User: The target is an MBL fold metallo-hydrolase from Bacteroidota.

Target sequence: MKIKSFVFNSFQENTFVVHDASGEAFIIDPGCSTPDEQKKLREYVVDNHLHPLAVVLTHGHIDHILGVPFCVNEWHVPVWIHPADGFLYRQAVAYAQIFGLTISSMPDPERMLDEGEVLRCGEECLEVLHVPGHSPGGIALYSRAGQVLFPGDILFSGSIGRSDLPGGDHQLLVDGIRRKLLVLPESTVVWPGHGPSTTIGEEKAGNPYL

Starting binder: QEEEESEDEKEFRRRRKKEIKRLAKNLKKLLKEIKELAEEYIESGGDPEVLEELKDLVQFYVDIFAYYERLLEMMQ

Predicted complex (target, then binder):
Amino acid sequence: MKIKSFVFNSFQENTFVVHDASGEAFIIDPGCSTPDEQKKLREYVVDNHLHPLAVVLTHGHIDHILGVPFCVNEWHVPVWIHPADGFLYRQAVAYAQIFGLTISSMPDPERMLDEGEVLRCGEECLEVLHVPGHSPGGIALYSRAGQVLFPGDILFSGSIGRSDLPGGDHQLLVDGIRRKLLVLPESTVVWPGHGPSTTIGEEKAGNPYL
Amino acid sequence: QEEEESEDEKEFRRRRKKEIKRLAKNLKKLLKEIKELAEEYIESGGDPEVLEELKDLVQFYVDIFAYYERLLEMMQ
């Protein structure tokens, strides 16, 4: 599994491109909001001869979806999201206007993701784990074979997601992380929505919120 | 903080500062709209449609304020 990360927008959001030797790719949480950021993402896809299959959203918060219209227009890919975050996704234009960001519309999601679904990209498989609490439709994407996790804003190095945003629930978030994420192999590398990578083992041992 | 900031981090900080100023201005506008809609509710004698609009606008303000707080925390 090849993972390319980008840091985009004022929230320093991590966007990921996940691919293998086949050139098939997922774009996870595209936060590119300026022409320069869009160009960086485009150049990586072109230079590596990638064929994006979908935009996969870990959740519907504005900083993780700013690049969705660009990706859909550029590569004609579907957008996949958990249905419980549909309300956040539908509000994206209003939020972006308040932030002074240039989004005029959002493409409709074409696939509603749910717990236990397996997303296939070349030889790579990502399993959907529904972990609400940061948002009601928050998901983590887990590859057992790749030993990686993309939890969005559920789990960070040394922290967890905020639960005071719309649809948040702190106890639900903590319980979900413990039941679904901390039980994963300790060597699993965590690629969060913000900040540096970590491992399940590190967070199990030392995360002060868990 | 005490460490040398990269050119990328300096650029993110500059962008964030501009957006914080814009959000503060827009939050002020939202508060004015909330006040006006609350006055309309009272003047209407409690029109339930106006109340629903007011609730939605208050929730929108709270949501935007949470993002504003997040940007402020990142500026430290």
């Amino acid at each position: 599994m090849k993972i390319k990360s980008f840091v985009f927008n004022s929230f320093q959001e991590n966007t990921f491109v996940v691919h293998d030797a086949s050139g098939e790719a997922f774009i996870i949480d595209p936060g590119c909001s300026t022409p320069d950021e869009q160009k960086k993402l485009r150049e990586y896809v072109v230079d590596n001869h990638l064929h994006p299959l979908a935009v996969v959203l870990t959740h519907g918060h504005i900083d993780h979806i700013l690049g969705v219209p660009f990706c859909v227009n550029e590569w004609h890919v579907p957008v996949w999201i958990h249905p419980a975050d549909g309300f956040l996704y539908r509000q994206a234009v209003a939020y972006a206007q308040i932030f002074g960001l240039t989004i005029s519309s959002m493409p409709d999601p074409e696939r509603m993701l749910d717990e236990g679904e397996v997303l296939r990209c070349g030889e790579e498989c990502l399993e959907v784990l529904h972990v609400p609490g940061h948002s009601p439709g928050g998901i983590a994407l887990y590859s057992r074979a790749g030993q990686v996790l993309f939890p969005g804003d559920i789990l960070f190095s040394g922290s967890i997601g905020r639960s005071d945003l719309p649809g948040g629930d702190h106890q639900l978030l903590v319980d979900g992380i413990r039941r679904k994420l901390l039980v994963l192999p300790e060597s699993t590398v965590v690629w969060p929505g913000h900040g540096p990578s970590t491992t399940i083992g590190e967070e199990k041992a030392g995360n002060p919120y868990l | 903080q005490e460490e040398e900031e990269s050119e990328d981090e300096k650029e993110f900080r500059r962008r964030r500062k501009k957006e914080i100023k814009r959000l503060a201005k827009n939050l002020k506008k939202l508060l004015k709209e909330i006040k006006e809609l609350a006055e309309e509710y009272i003047e209407s004698g409690g029109d339930p449609e106006v109340l629903e609009e007011l609730k939605d606008l208050v929730q929108f303000y709270v949501d935007i304020f949470a993002y504003y707080e997040r940007l402020l925390e990142m500026m430290q």

All structures and binding effects here are computed, not measured. What does Q59D/L71I do to the binder?

Expert: Predicted binding is weaker than for the starting design, which remains the reference. Binder D59 gains a contact with target P166, but I71 touches only target F11, where leucine also reaches S10. Elsewhere, binder R15 loses its packing against target N9, and binder R22 its hydrogen bond to the target's F99 backbone.

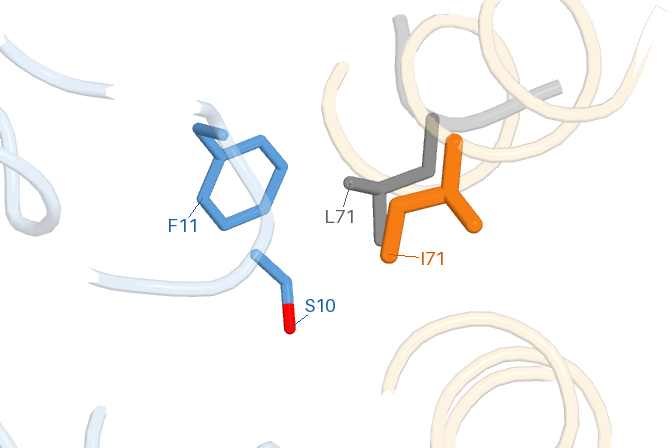
L71I beside target S10 and F11, with the old side chain gray, the new one orange and target residues blue. Throughout, dashed lines are the polar contacts of just the one model drawn; the text counts only contacts that most of the models share.

User: What about R16L/N26F?

Expert: Computed binding goes down sharply. In the reference, binder R16 hydrogen-bonds to target Q12 and the S10 backbone, and binder N26 to the target's I98 backbone. Neither new side chain can make those bonds, which may explain the loss, but the complex is too uncertain to show new contacts.

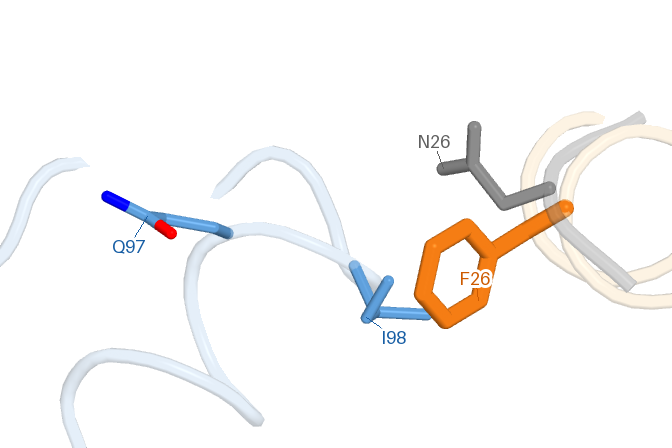
N26F laid onto the reference pose, near target Q97 and I98.

User: And N26D/Y67F?

Expert: Predicted affinity is much lower, and the binder has no reliable placement. Aspartate cannot donate asparagine's hydrogen bond to the target's I98 backbone. Phenylalanine keeps the ring that lies against target F11, I62 and F99, but drops the hydroxyl. Either mutation could be responsible.

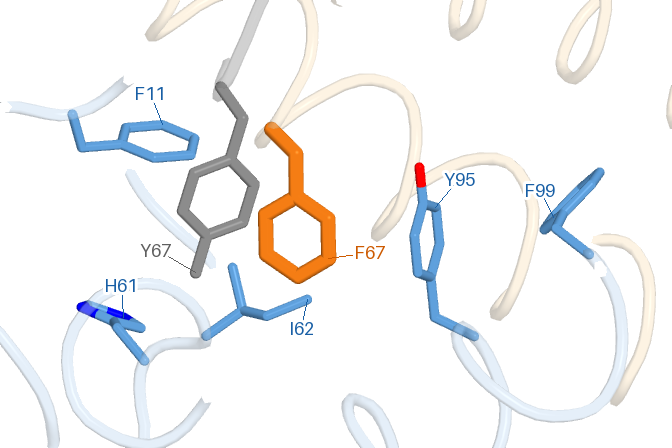
Y67F among target F11, H61, I62, Y95 and F99.

User: How does I64G/Y67H/E69D fare?

Expert: Predicted binding is greatly reduced, with no dependable structure of the complex. Glycine removes the side chain that meets target Y95 and I98 and may loosen the binder's second helix. Histidine offers target F11 and F99 a smaller, more polar ring, while aspartate shortens the side chain that pairs with target R162.

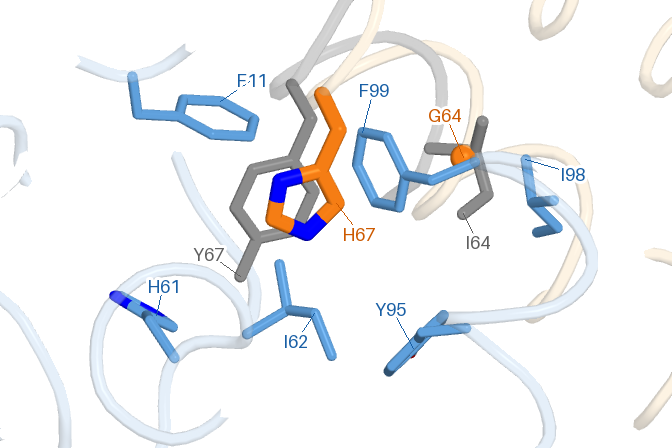
Y67H and I64G near target F11, I62, Y95, I98 and F99.

User: What happens with F12Q/N26M?

Expert: Predicted binding is far weaker. Binder F12 normally rests against target V7, N9 and Q12, and glutamine probably covers that surface less well. Methionine gives up the amide that bonds to the target's I98 backbone. Where the new side chains sit is unresolved.

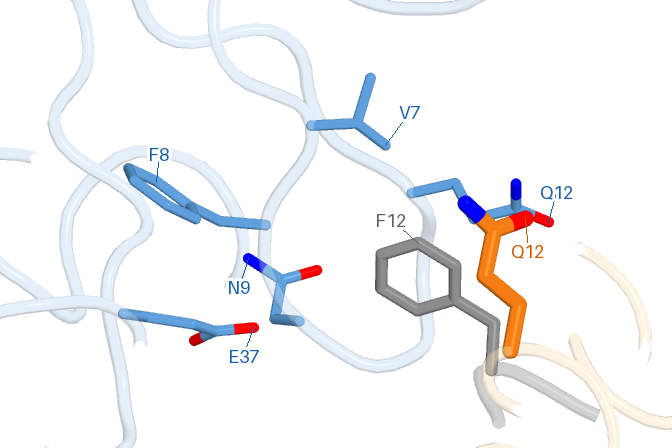
F12Q laid onto the reference pose, near target V7, F8, N9 and Q12.

User: And R16Q/L23F?

Expert: Computed binding drops steeply, leaving no trustworthy pose. Glutamine has less reach than arginine toward target S10 and Q12. Binder L23 sits against target I98 and F99, where a bulkier ring may not fit.

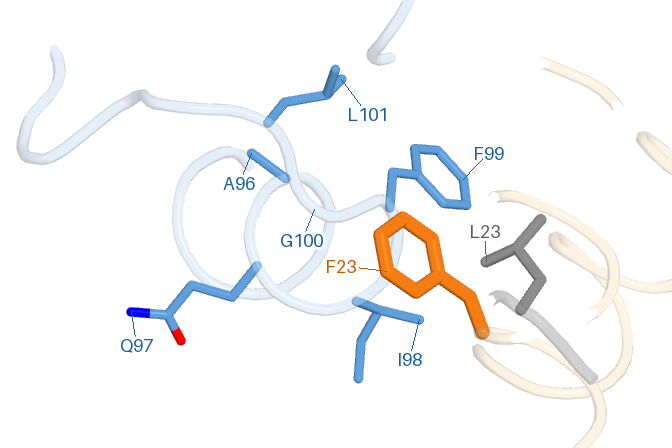
L23F laid onto the reference pose, near target I98, F99 and G100.

User: What does R22I/Q59D do?

Expert: Predicted affinity is higher, and this design becomes the reference. Binder I22 keeps arginine's packing against target F99, though not its hydrogen bond. Binder D59 again reaches target P166, and binder R70 gains contact with target H194. Since Q59D also appears in a weaker design, its companion seems to matter. Isoleucine plausibly suits the nonpolar F99, but neither mutation is tested alone.

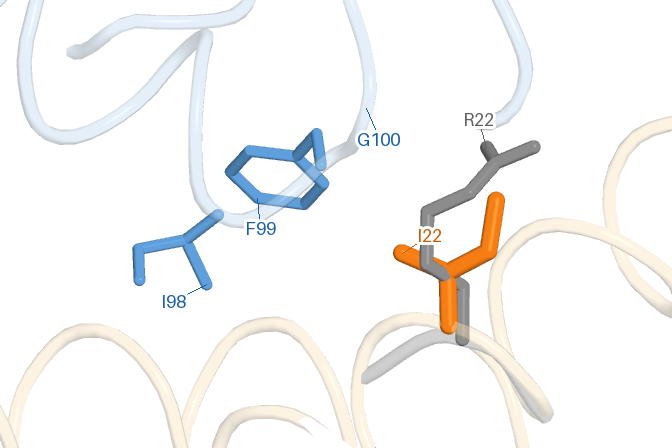
R22I beside target I98, F99 and G100.

User: From there, what about Y67K/M74L?

Expert: Predicted binding is reduced. Binder K67 forms a salt bridge with target D63 and still touches F11 and F99, but loses tyrosine's packing and backbone hydrogen bond with target I62. Binder L74 keeps target F11 but not Q12, and binder R70 lets go of target H194. The new charge pair apparently does not cover these losses.

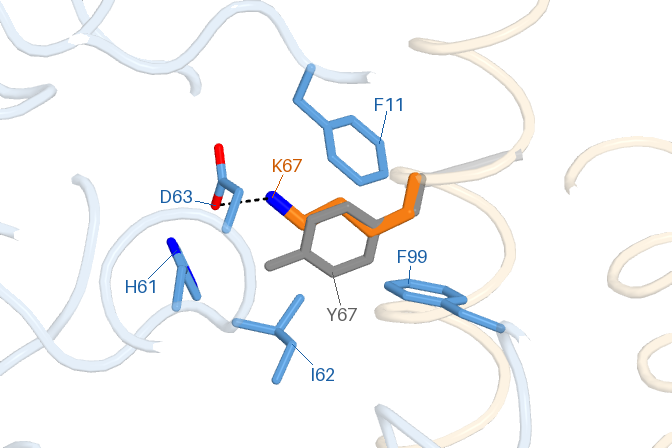
Y67K among target F11, I62, D63 and F99.

User: How about F60E/A66T/Y67H?

Expert: Predicted affinity is far lower, and no clear binding mode emerges. Glutamate puts a charge where binder F60 covers target A94, Y95 and I98, which is probably costly. Threonine, replacing an alanine against target L165, is less suited to a helix, and histidine may fall short of tyrosine's bond to the target's I62 backbone.

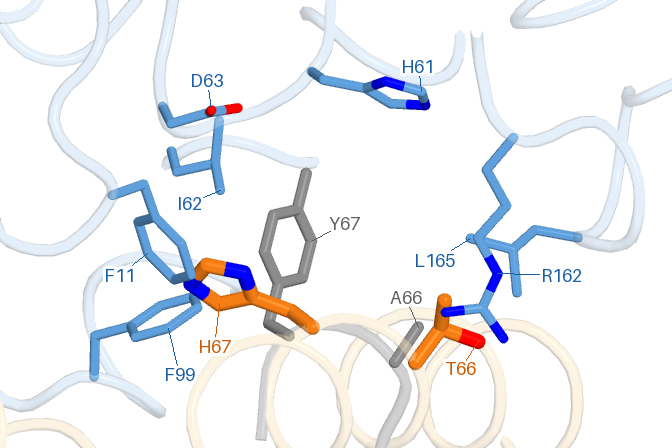
Y67H and A66T laid onto the reference pose, near target F11, I62, F99 and L165.

User: And R16Q/E19I/D63I?

Expert: Predicted binding is essentially unchanged, so the reference stays. Binder Q16 keeps the hydrogen bond to the target's S10 backbone but loses target Q12. Binder I19 only grazes target S10 and F99, giving up glutamate's bond to S10. Binder I63 lies against target Y95 and P166 without aspartate's hydrogen bond. Elsewhere, binder F12 shifts from target V7 and N9 toward S10, and binder Y67 gains a bond to target D63, so gains and losses may cancel.

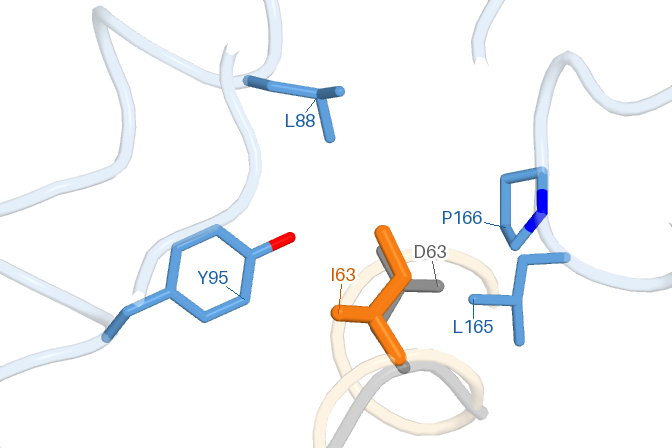
Binder D63I beside target L88, Y95, L165 and P166.

User: What comes of L23P/Y67F?

Expert: Computed binding goes down a long way, and the new contacts cannot be assigned. Proline probably distorts the first helix where it meets target I98 and F99. Phenylalanine lacks the hydroxyl for bonding to the target's I62 backbone.

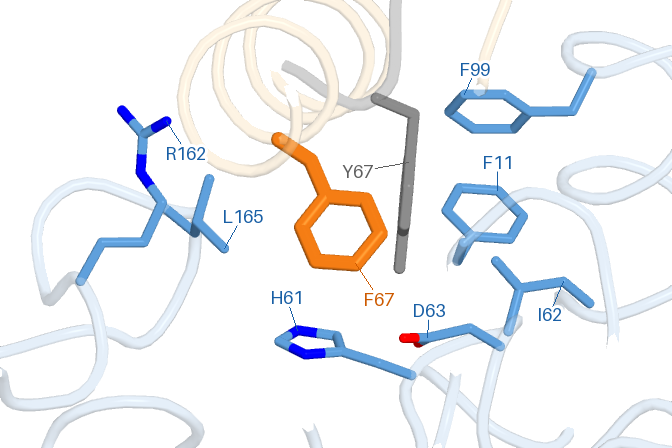
Y67F near target F11, I62, D63 and F99.

User: And R16Y/F60I/M74T?

Expert: Predicted binding is much weaker, with no settled pose. The mutations replace arginine's bonding group at target S10 and Q12, the aromatic ring against target Y95 and I98, and methionine's long reach to target F11. Any of these could contribute.

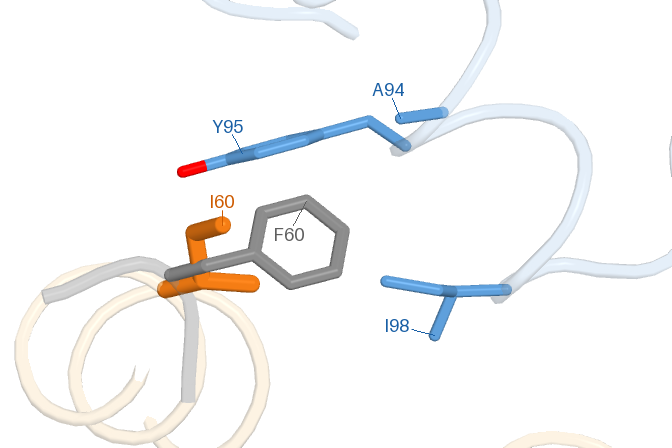
F60I beside target A94, Y95 and I98.

User: What about F12Y/I64L?

Expert: Predicted affinity is sharply lower, and the binder's placement is uncertain. One mutation adds a hydroxyl near target V7, N9 and Q12, and the other moves a methyl branch beside target Y95 and I98. The contacts do not explain so large an effect.

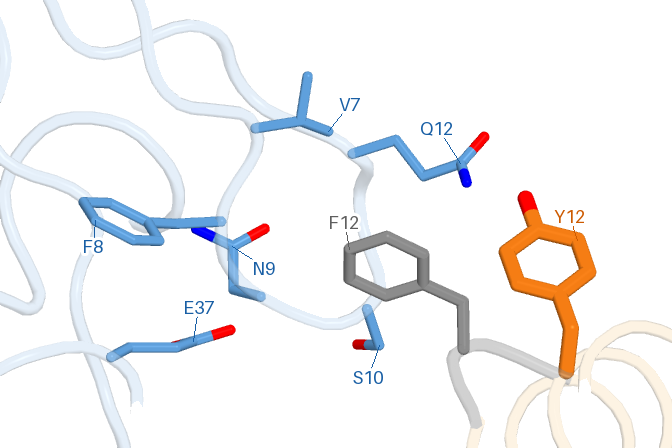
F12Y near target V7, N9, Q12 and E37.

User: How does E9G/V62L/L71I do?

Expert: Predicted binding is heavily reduced, without a credible pose. Binder E9 has no lasting target contact, but glycine could destabilize its helix. V62L adds bulk against target P166, and L71I, seen earlier in a weaker design, reshapes the side chain facing target S10 and F11.

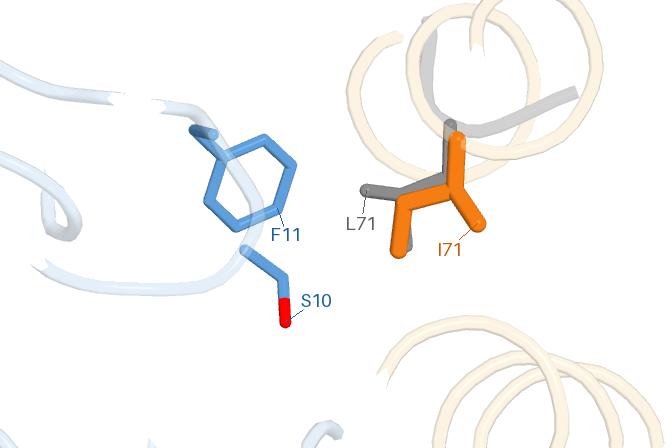
L71I beside target S10 and F11.

User: And F12K/N26Y?

Expert: Computed binding falls far below the reference. Lysine replaces the ring against target V7, N9 and Q12 with a flexible, charged chain, and tyrosine removes the amide bonded to the target's I98 backbone. Both are plausible causes, though no firm structure supports either.

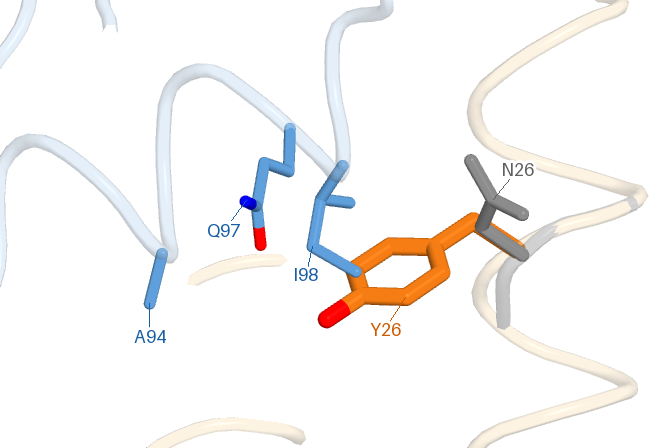
N26Y laid onto the reference pose, near target A94, Q97 and I98.

User: What does L23A/Y67K do?

Expert: Predicted binding is improved, making this the new reference. Binder A23 still touches target I98 and F99 and adds a backbone-to-backbone hydrogen bond with I98. Binder K67 gives up target I62, but pairs with target D63 and lies along F11, Y95 and F99. Binder E19, N26 and F60 gain contacts with target L101, Q97 and Q91 respectively, while binder R70 leaves target F11. Alanine may let the helix sit closer, which could explain why Y67K fares better here than alongside M74L.

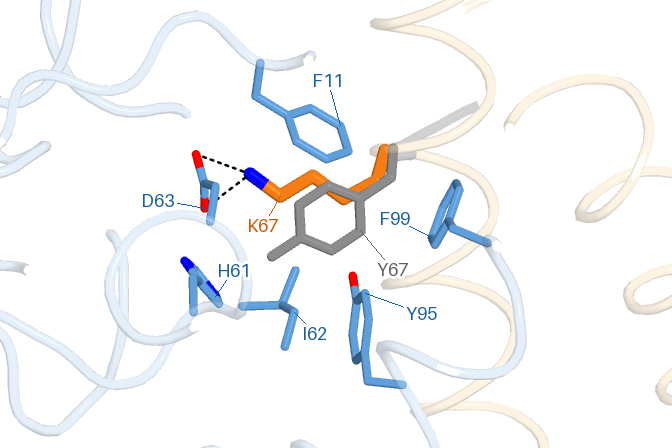
Y67K among target F11, D63, Y95 and F99.

User: And D63I/I64A/M74L?

Expert: Computed binding goes up, and these mutations are carried forward. Binder I63 loses a hydrogen bond to target Y95 but adds L88 to its packing against Y95 and P166, a largely nonpolar patch. Binder A64 keeps target Y95 and I98 but not F99, and binder L74 keeps methionine's contacts with target F11 and Q12. Binder L27 and K67 now reach target I98 and H61 respectively, although binder F12 and R16 lose target Q12, and binder R70 its bond to target H194. D63I and M74L each appear earlier without a gain, so the combination may matter.

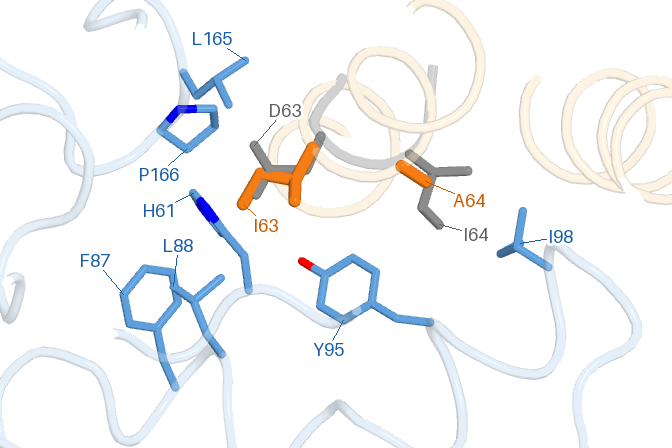
Binder D63I and I64A near target L88, Y95, I98 and P166.

User: Which design is best overall?

Expert: The current reference, R22I/L23A/Q59D/D63I/I64A/Y67K/M74L, has far stronger predicted binding than the start, and its modelled interface is confident.

Final sequence: QEEEESEDEKEFRRRRKKEIKIAAKNLKKLLKEIKELAEEYIESGGDPEVLEELKDLVDFYVIAFAKYERLLELMQ

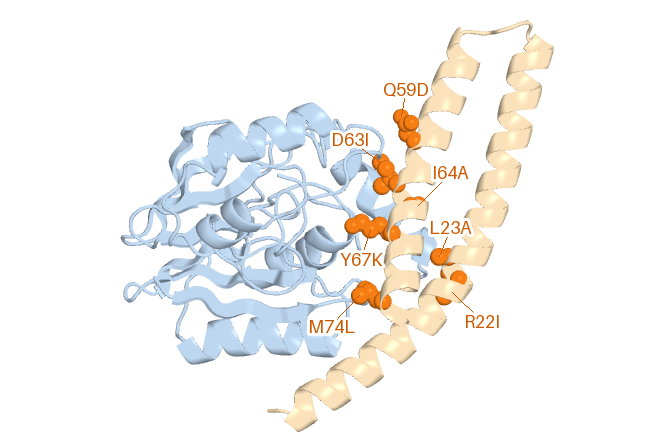
The whole final complex, with the target pale blue, the binder pale orange and side chains that differ from the start as orange spheres.

User: What does this target want from a binder?

Expert: The predictions favor nonpolar packing around target Y95, I98 and F99, with an aromatic ring at binder position 60, isoleucines at 22 and 63, and small alanines at 23 and 64. Binder L71 and L74 cover target F11, binder F12 covers target V7 to N9, and binder D59, V62 and A66 meet the target's L165–P166 loop.

Around that core, they favor hydrogen bonds from binder N26 to the target's Q97 and I98 backbone, and from binder position 16 to target S10. Binder R15, K67 and E69 supply opposite charges for target E37, D63 and R162 respectively, though lysine at 67 is favored only in designs that also carry A23.

They disfavor designs that replace binder F12, N26 or F60, put phenylalanine or proline at 23, phenylalanine or histidine at 67 or isoleucine at 71, or introduce glycine into a helix. Because every design changes several residues, these individual preferences remain inferences.